Mutating a minibinder against a bacterial DNA ligase

The target was an ATP-dependent DNA ligase from the Terrabacteria group, possibly a single domain of it.

Target sequence: MIAKRRDSRYQPGRRCASWVKDKHWNTQEVVIGGWRAGEGGRSSGVGSLLMGIPGPGGLQFAGRVGTGLSERELANLKEMLAPLHTDESPFDVPLPARDAKGITYVKPALVAEVRYSEWTPEGRLRQSSWRGLRPDKKPSEVVRE

Starting binder: DEKYIFIALLAQIGSYIREDAPDDPEARRQFEYEKDRFAKEYGLDEAEYQREAERIMEKRRAQ

The two are predicted to dock like this:
């Protein structure tokens, strides 16, 4: 009989060991392939960043991330992405029309880390949130973990 | 520190433009313009920027 364990709760000094890693939240390194403007009063700034995983034909689109960044971070990132603007999508296939609206594409030079709950069957990072830039990481080193 | 991270990011973009887009003078001009604007916004002197950027790129090369 395999003993059933409940998820540990925060109780210092009494926590049960768990075989389950922190599966609710995972981290993934991604390459930034573009951005979309914000809505409403933030239409002049970045609303979300487009994420990709490098593959043979370009970036494999992994979804958008729009949380976990302050307004100051978004403004600075917009300015710093300007030299990377490109009319040619870095993604390996056309994005679905829903995801393609209002995008400014950027060359795939920047690596970031996000947290997420799970990968969808379509290859998107579910419930992603920005954790920060990874300037120590080359885009070619990014793999789906 | 957000300033430090963006210095590293500018160094990374500059490296990409030099190595992967050497024949794109418009991207190079735009990069130099944005680097200068960022340095003024954060009060960076050029020597400080160059030291921090080189330190980060050296760590990146060592990997």

Every structure here, and every gain, loss or tie in binding, was computed rather than measured.

Mutant 1. With methionine in place of the binder's Arg37, predicted affinity stayed about where it was. Arg37, on the second helix, had formed a salt bridge with target Glu79, whereas methionine made no lasting contact, so the bridge was probably dispensable. The starting design remained the current lead.

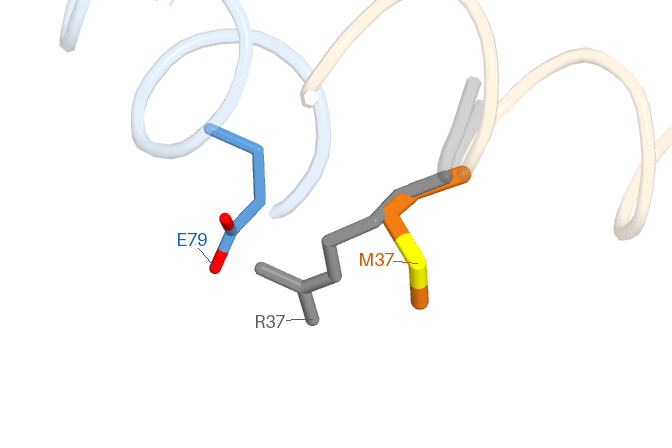
Methionine in place of Arg37 near target Glu79, with the old side chain gray, the new one orange and target residues blue. Only one of the repeated predictions is pictured each time, with dashes for its possible hydrogen bonds; the description keeps to bonds found in a majority of the models.

Mutant 2. All told, the mutant with tyrosine in place of Glu41 and threonine in place of Tyr42 was predicted to bind more weakly. Tyr42 had hydrogen-bonded to target Arg72 and Asn76, which Glu41 only grazed. The mutant could not be placed reliably on the target, leaving the cause unclear.

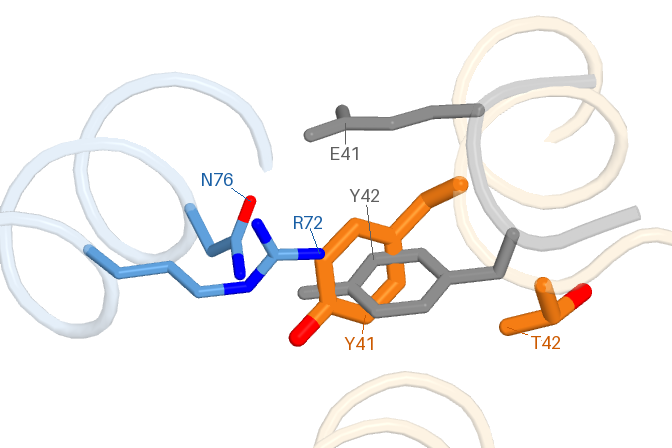
Tyrosine in place of Glu41 and threonine in place of Tyr42, overlaid on the earlier pose near target Arg72 and Asn76.

Mutant 3. With isoleucine in place of Gln12 and phenylalanine in place of Gln30, modelled binding underperformed the current lead. Gln12, on the first helix, had rested against target Pro135, and Gln30, on the second, against target Ala82 and Pro83. No trustworthy pose emerged, and neither mutation could be singled out.

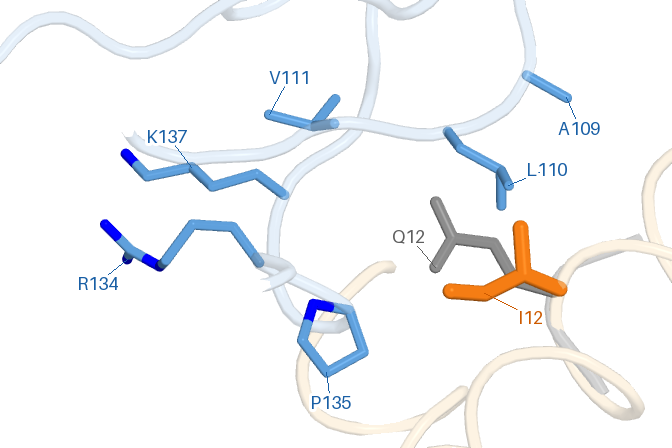
Isoleucine in place of Gln12, with target Leu110, Val111 and Pro135.

Mutant 4. Swapping in glutamine in place of Asp24 and proline in place of Arg60 gave a weaker predicted binder. Asp24, in a loop, had paired with target Lys107, and Arg60, on the third helix, had touched target Lys138. Losing the charge pair or distorting the helix with proline could have been responsible, but the mutant's pose was uncertain.

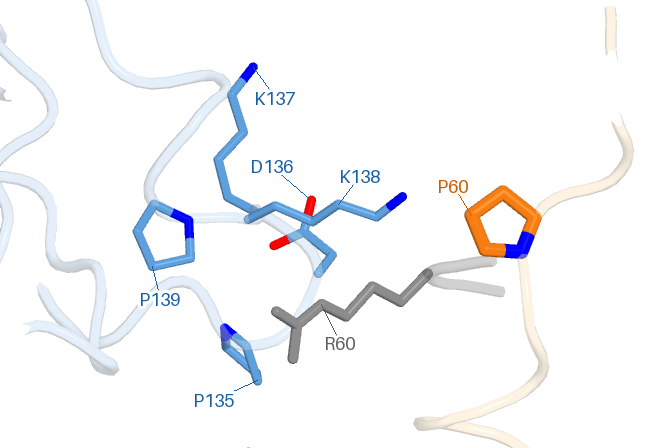
Proline in place of Arg60, overlaid on the earlier pose beside target Pro135 to Pro139.

Mutant 5. With methionine in place of Gln12, predicted affinity rose sharply. Glutamine had packed against target Pro135, while methionine also reached target Leu110 and Leu133. A flexible, nonpolar chain probably suited this hydrophobic patch better than a polar amide. Elsewhere, binder Gln63 met target Asp136, and binder Tyr42 lost its hydrogen bond to target Asn76. This mutant became the current lead.

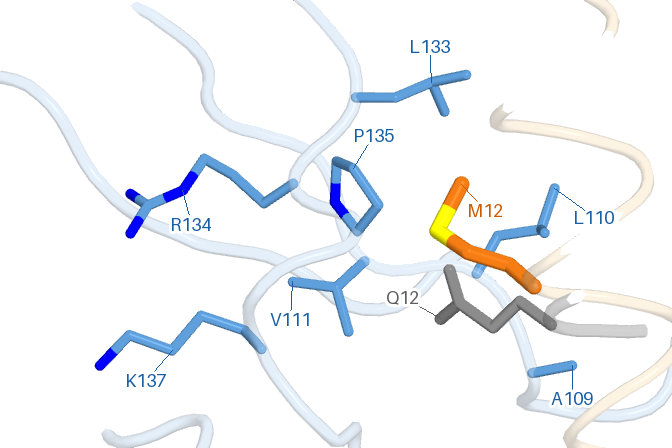
Methionine in place of Gln12, with target Leu110, Leu133 and Pro135.

Mutant 6. The mutant with tryptophan in place of Arg37 was predicted to bind far more weakly. Arg37 had lain against target Glu79, and the mutant had no dependable pose. Since methionine had been tolerated here, the bulky, rigid ring was a likelier cause than the lost charge.

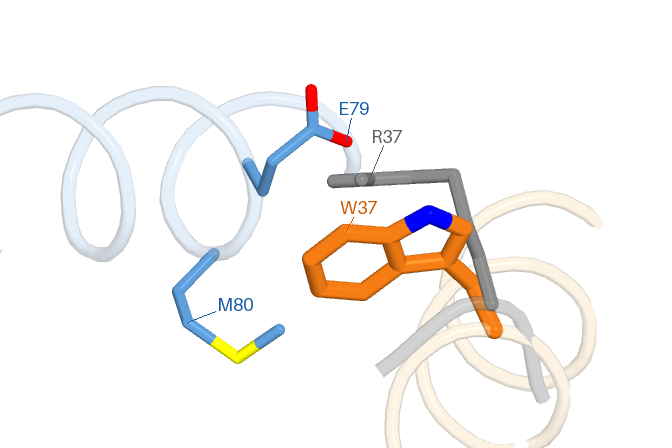
Tryptophan in place of Arg37, with target Glu79 and Met80.

Mutant 7. With threonine in place of Phe6 and glutamine in place of Arg60, computed binding fell far short of the current lead. Phe6 had covered target Glu73, Asn76 and Met80, but threonine only brushed Met80. Arg60 had been hydrogen-bonding to the target backbone at Pro135 and Lys137. Glutamine kept the Pro135 bond but lost the other, along with the packing against target Lys138. Either shorter side chain may have been costly.

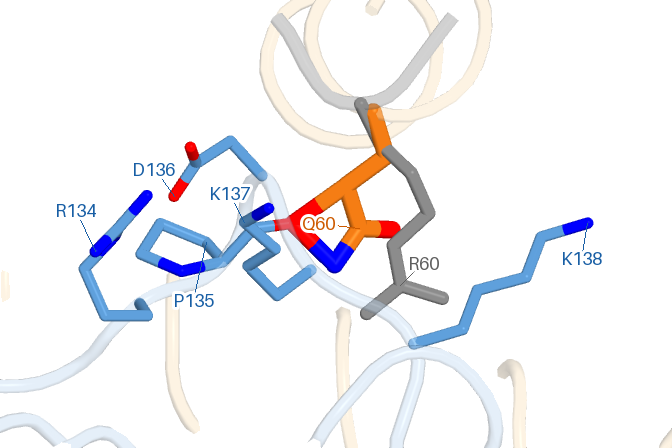
Glutamine in place of Arg60, with target Arg134 to Lys138.

Mutant 8. Putting isoleucine in place of Tyr16 and glycine in place of Glu34 left a much weaker predicted binder. Tyr16 had spread across target Leu84, Lys107, Pro108 and Ala109, and Glu34 had touched target Glu79 and Pro83. Isoleucine offers less surface and glycine tends to loosen helices, but without a reliable pose both explanations remained guesses.

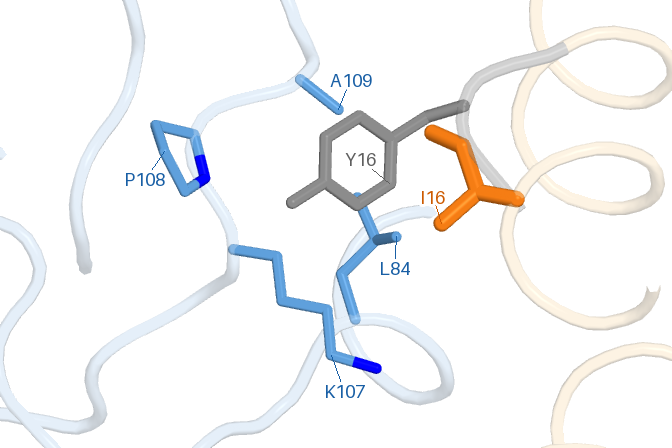
Isoleucine in place of Tyr16, with target Leu84, Lys107, Pro108 and Ala109.

Mutant 9. With phenylalanine in place of Ile5 and threonine in place of Gln30, predicted affinity climbed steeply. Ile5, on the first helix, had hardly reached target Glu73 and Leu133. Phenylalanine packed against both, plus target Leu69, Leu77 and Trp130, apparently filling a largely hydrophobic pocket. Threonine simply kept the contacts with target Ala82 and Pro83. The ring was thus the likelier contributor, though it was never tested alone. Both mutations entered the current lead.

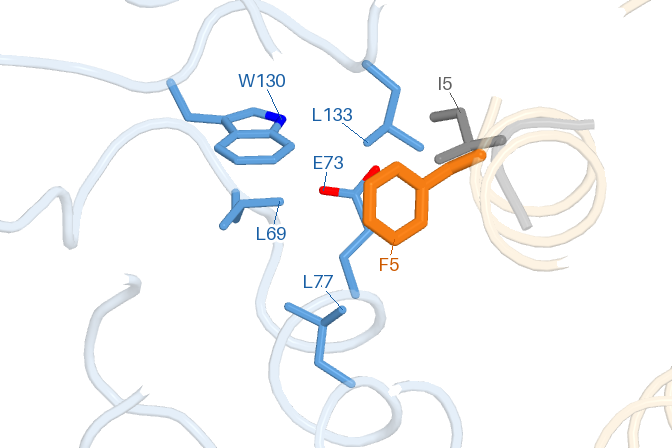
Phenylalanine in place of Ile5, with target Leu69, Glu73, Leu77, Trp130 and Leu133.

Mutant 10. The mutant with tyrosine in place of Arg60 was expected to bind more weakly. Tyrosine lay against target Pro135 and Asp136 but made neither of arginine's backbone hydrogen bonds. This loop seemed to favor a long donor able to reach its carbonyl oxygens.

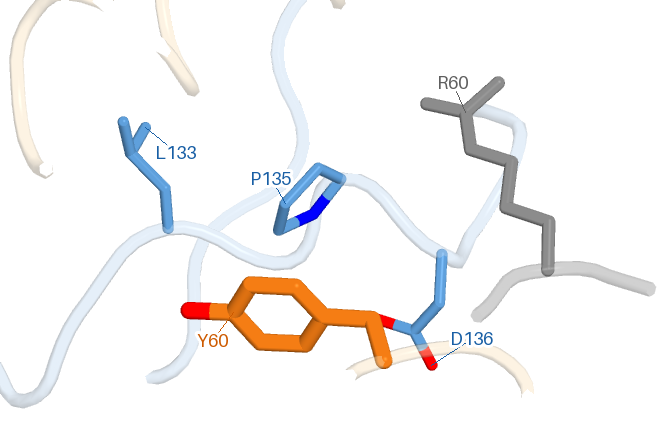
Tyrosine in place of Arg60 near target Leu133, Pro135 and Asp136, with the old binder overlaid on the new pose.

Mutant 11. With lysine in place of Glu34, modelled binding trailed the current lead. Lysine kept glutamate's contact with target Glu79 and added target Met80 and Ala82, but formed no salt bridge. Meanwhile, binder Phe5, Phe6 and Thr30 lost contacts as other residues gained some, so the contacts offered no clear explanation.

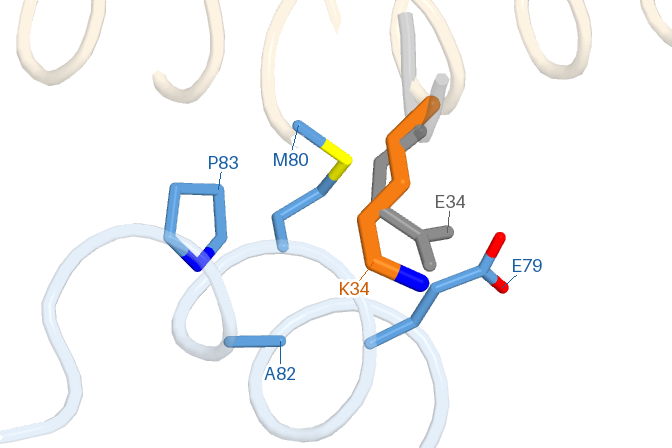
Lysine in place of Glu34, with target Glu79, Met80, Ala82 and Pro83.

Mutant 12. Combining lysine in place of Glu34 with tryptophan in place of Phe38 produced a far weaker predicted binder. Phe38 had touched target Met80. Tryptophan extended to target Glu79 and Pro83 as well, while the lysine touched only target Ala82. The loss exceeded that with lysine alone, suggesting that the larger ring crowded this stretch.

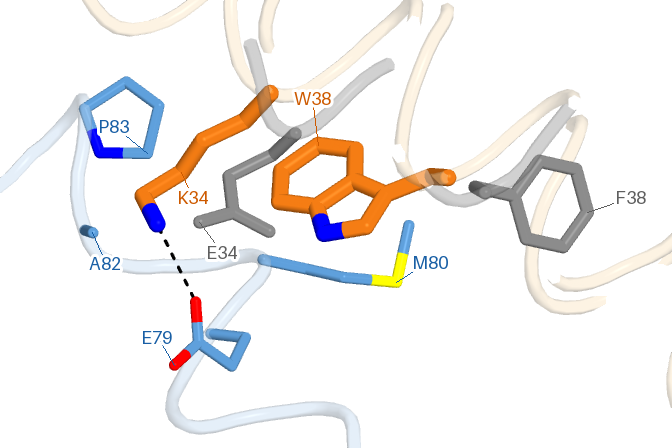
Tryptophan in place of Phe38 and lysine in place of Glu34, with target Glu79, Met80, Ala82 and Pro83.

Mutant 13. With lysine in place of Glu34 and phenylalanine in place of Tyr42, predicted affinity fell. Lysine did form a salt bridge with target Glu79 this time, while phenylalanine, lacking a hydroxyl, traded the hydrogen bond to target Arg72 for simple packing. Lysine alone had also lost ground, so the phenylalanine's effect was unclear.

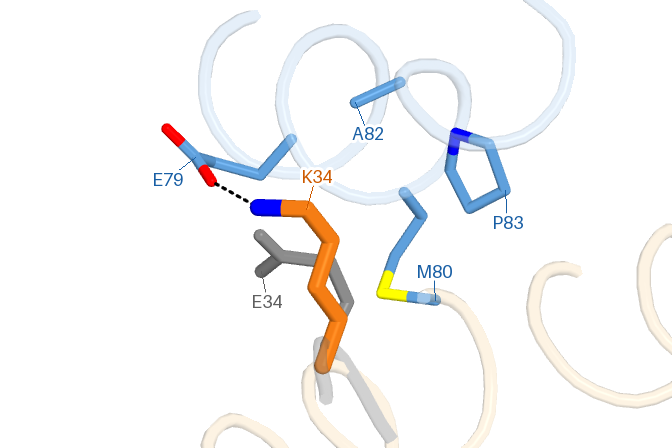
Lysine in place of Glu34, with target Glu79, Met80, Ala82 and Pro83.

Mutant 14. Overall, the mutant with threonine in place of Ala8 and aspartate in place of Glu41 was predicted to bind more strongly. Ala8 had only skimmed target Leu133 and Pro135, and the larger threonine packed against both. Aspartate gave up the salt bridge that Glu41 had by then formed with target Arg72. Closer packing plausibly outweighed that loss, although the mutations were not separated. Both were carried into the current lead.

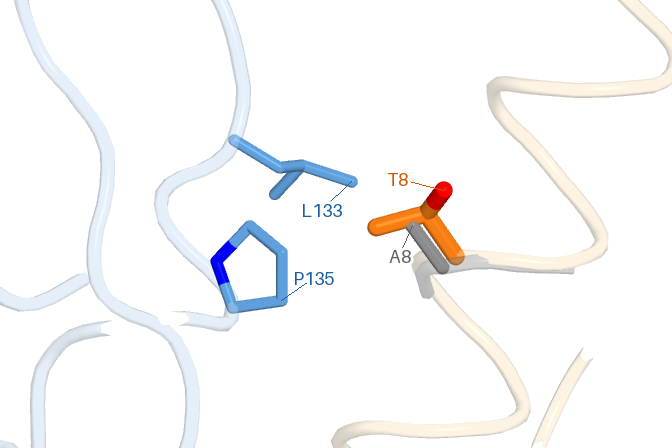
Threonine in place of Ala8, with target Leu133 and Pro135.

Mutant 15. With aspartate in place of Glu19 and tyrosine in place of Arg60, computed binding underperformed the current lead. Neither acid at position 19 had a steady contact with the target. Tyrosine again lacked the hydrogen bonds to the target backbone at Pro135 and Lys137, the probable cause given its earlier result alone.

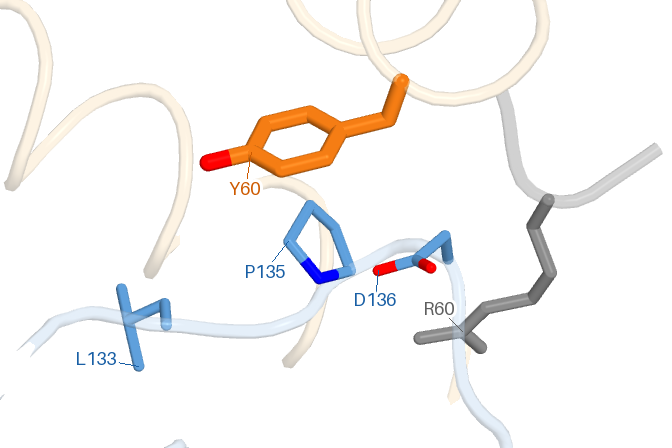
Tyrosine in place of Arg60 beside target Leu133, Pro135 and Asp136, with the old binder overlaid on the new pose.

Mutant 16. With arginine in place of Asp41 and tyrosine in place of Arg60, the design ended up a weaker predicted binder. Asp41 had made no stable contact, and arginine added a hydrogen bond to target Asn76. Any benefit apparently failed to offset the backbone bonds lost once more at binder position 60.

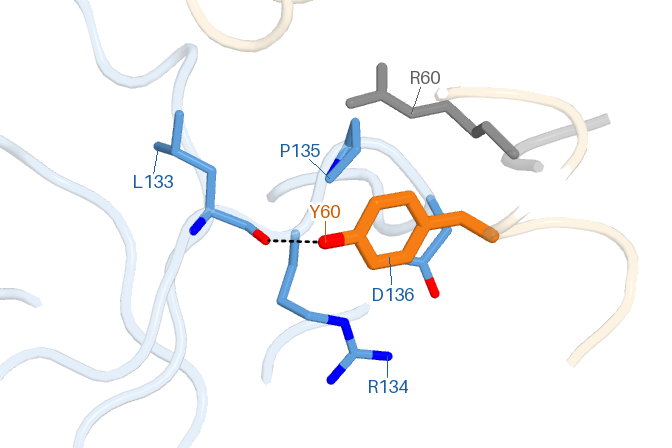
Tyrosine in place of Arg60 near target Leu133 to Asp136, with the old binder overlaid on the new pose.

The best design was mutant 14, carrying Phe5, Thr8, Met12, Thr30 and Asp41. It was predicted to bind far more strongly than the starting design, with a confidently modelled interface.

Final binder: DEKYFFITLLAMIGSYIREDAPDDPEARRTFEYEKDRFAKDYGLDEAEYQREAERIMEKRRAQ

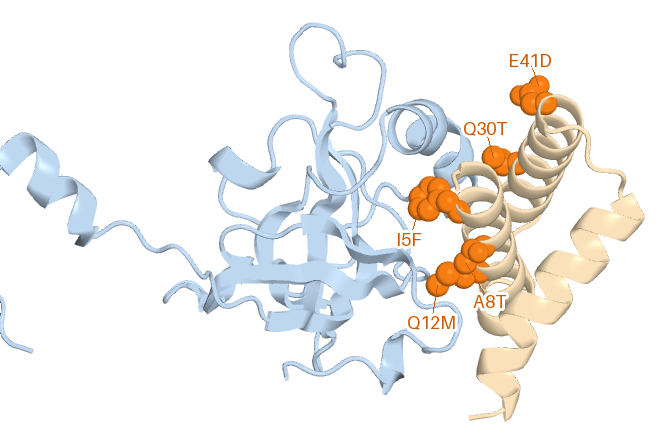
The final complex, with the target pale blue, the binder pale orange and the side chains that differ from the start as orange spheres.

Against this target, the predictions favored close, mostly nonpolar packing by the binder's first helix. That meant an aromatic ring at position 5 beside target Leu69, Leu77 and Trp130, a modest side chain such as threonine at 8, and flexible methionine at 12 against target Leu110, Leu133 and Pro135. Binder Phe6, Leu9, Leu10, Ile13 and Tyr16 completed this face, though none was mutated alone. On the third helix, they favored arginine at 60, hydrogen-bonded to the target backbone at Pro135 and Lys137.

Salt bridges from binder positions 37 and 41 appeared expendable. The predictions argued against tryptophan at 37 or 38, lysine at 34 despite the target's nearby negative charge, and giving up the arginine at 60.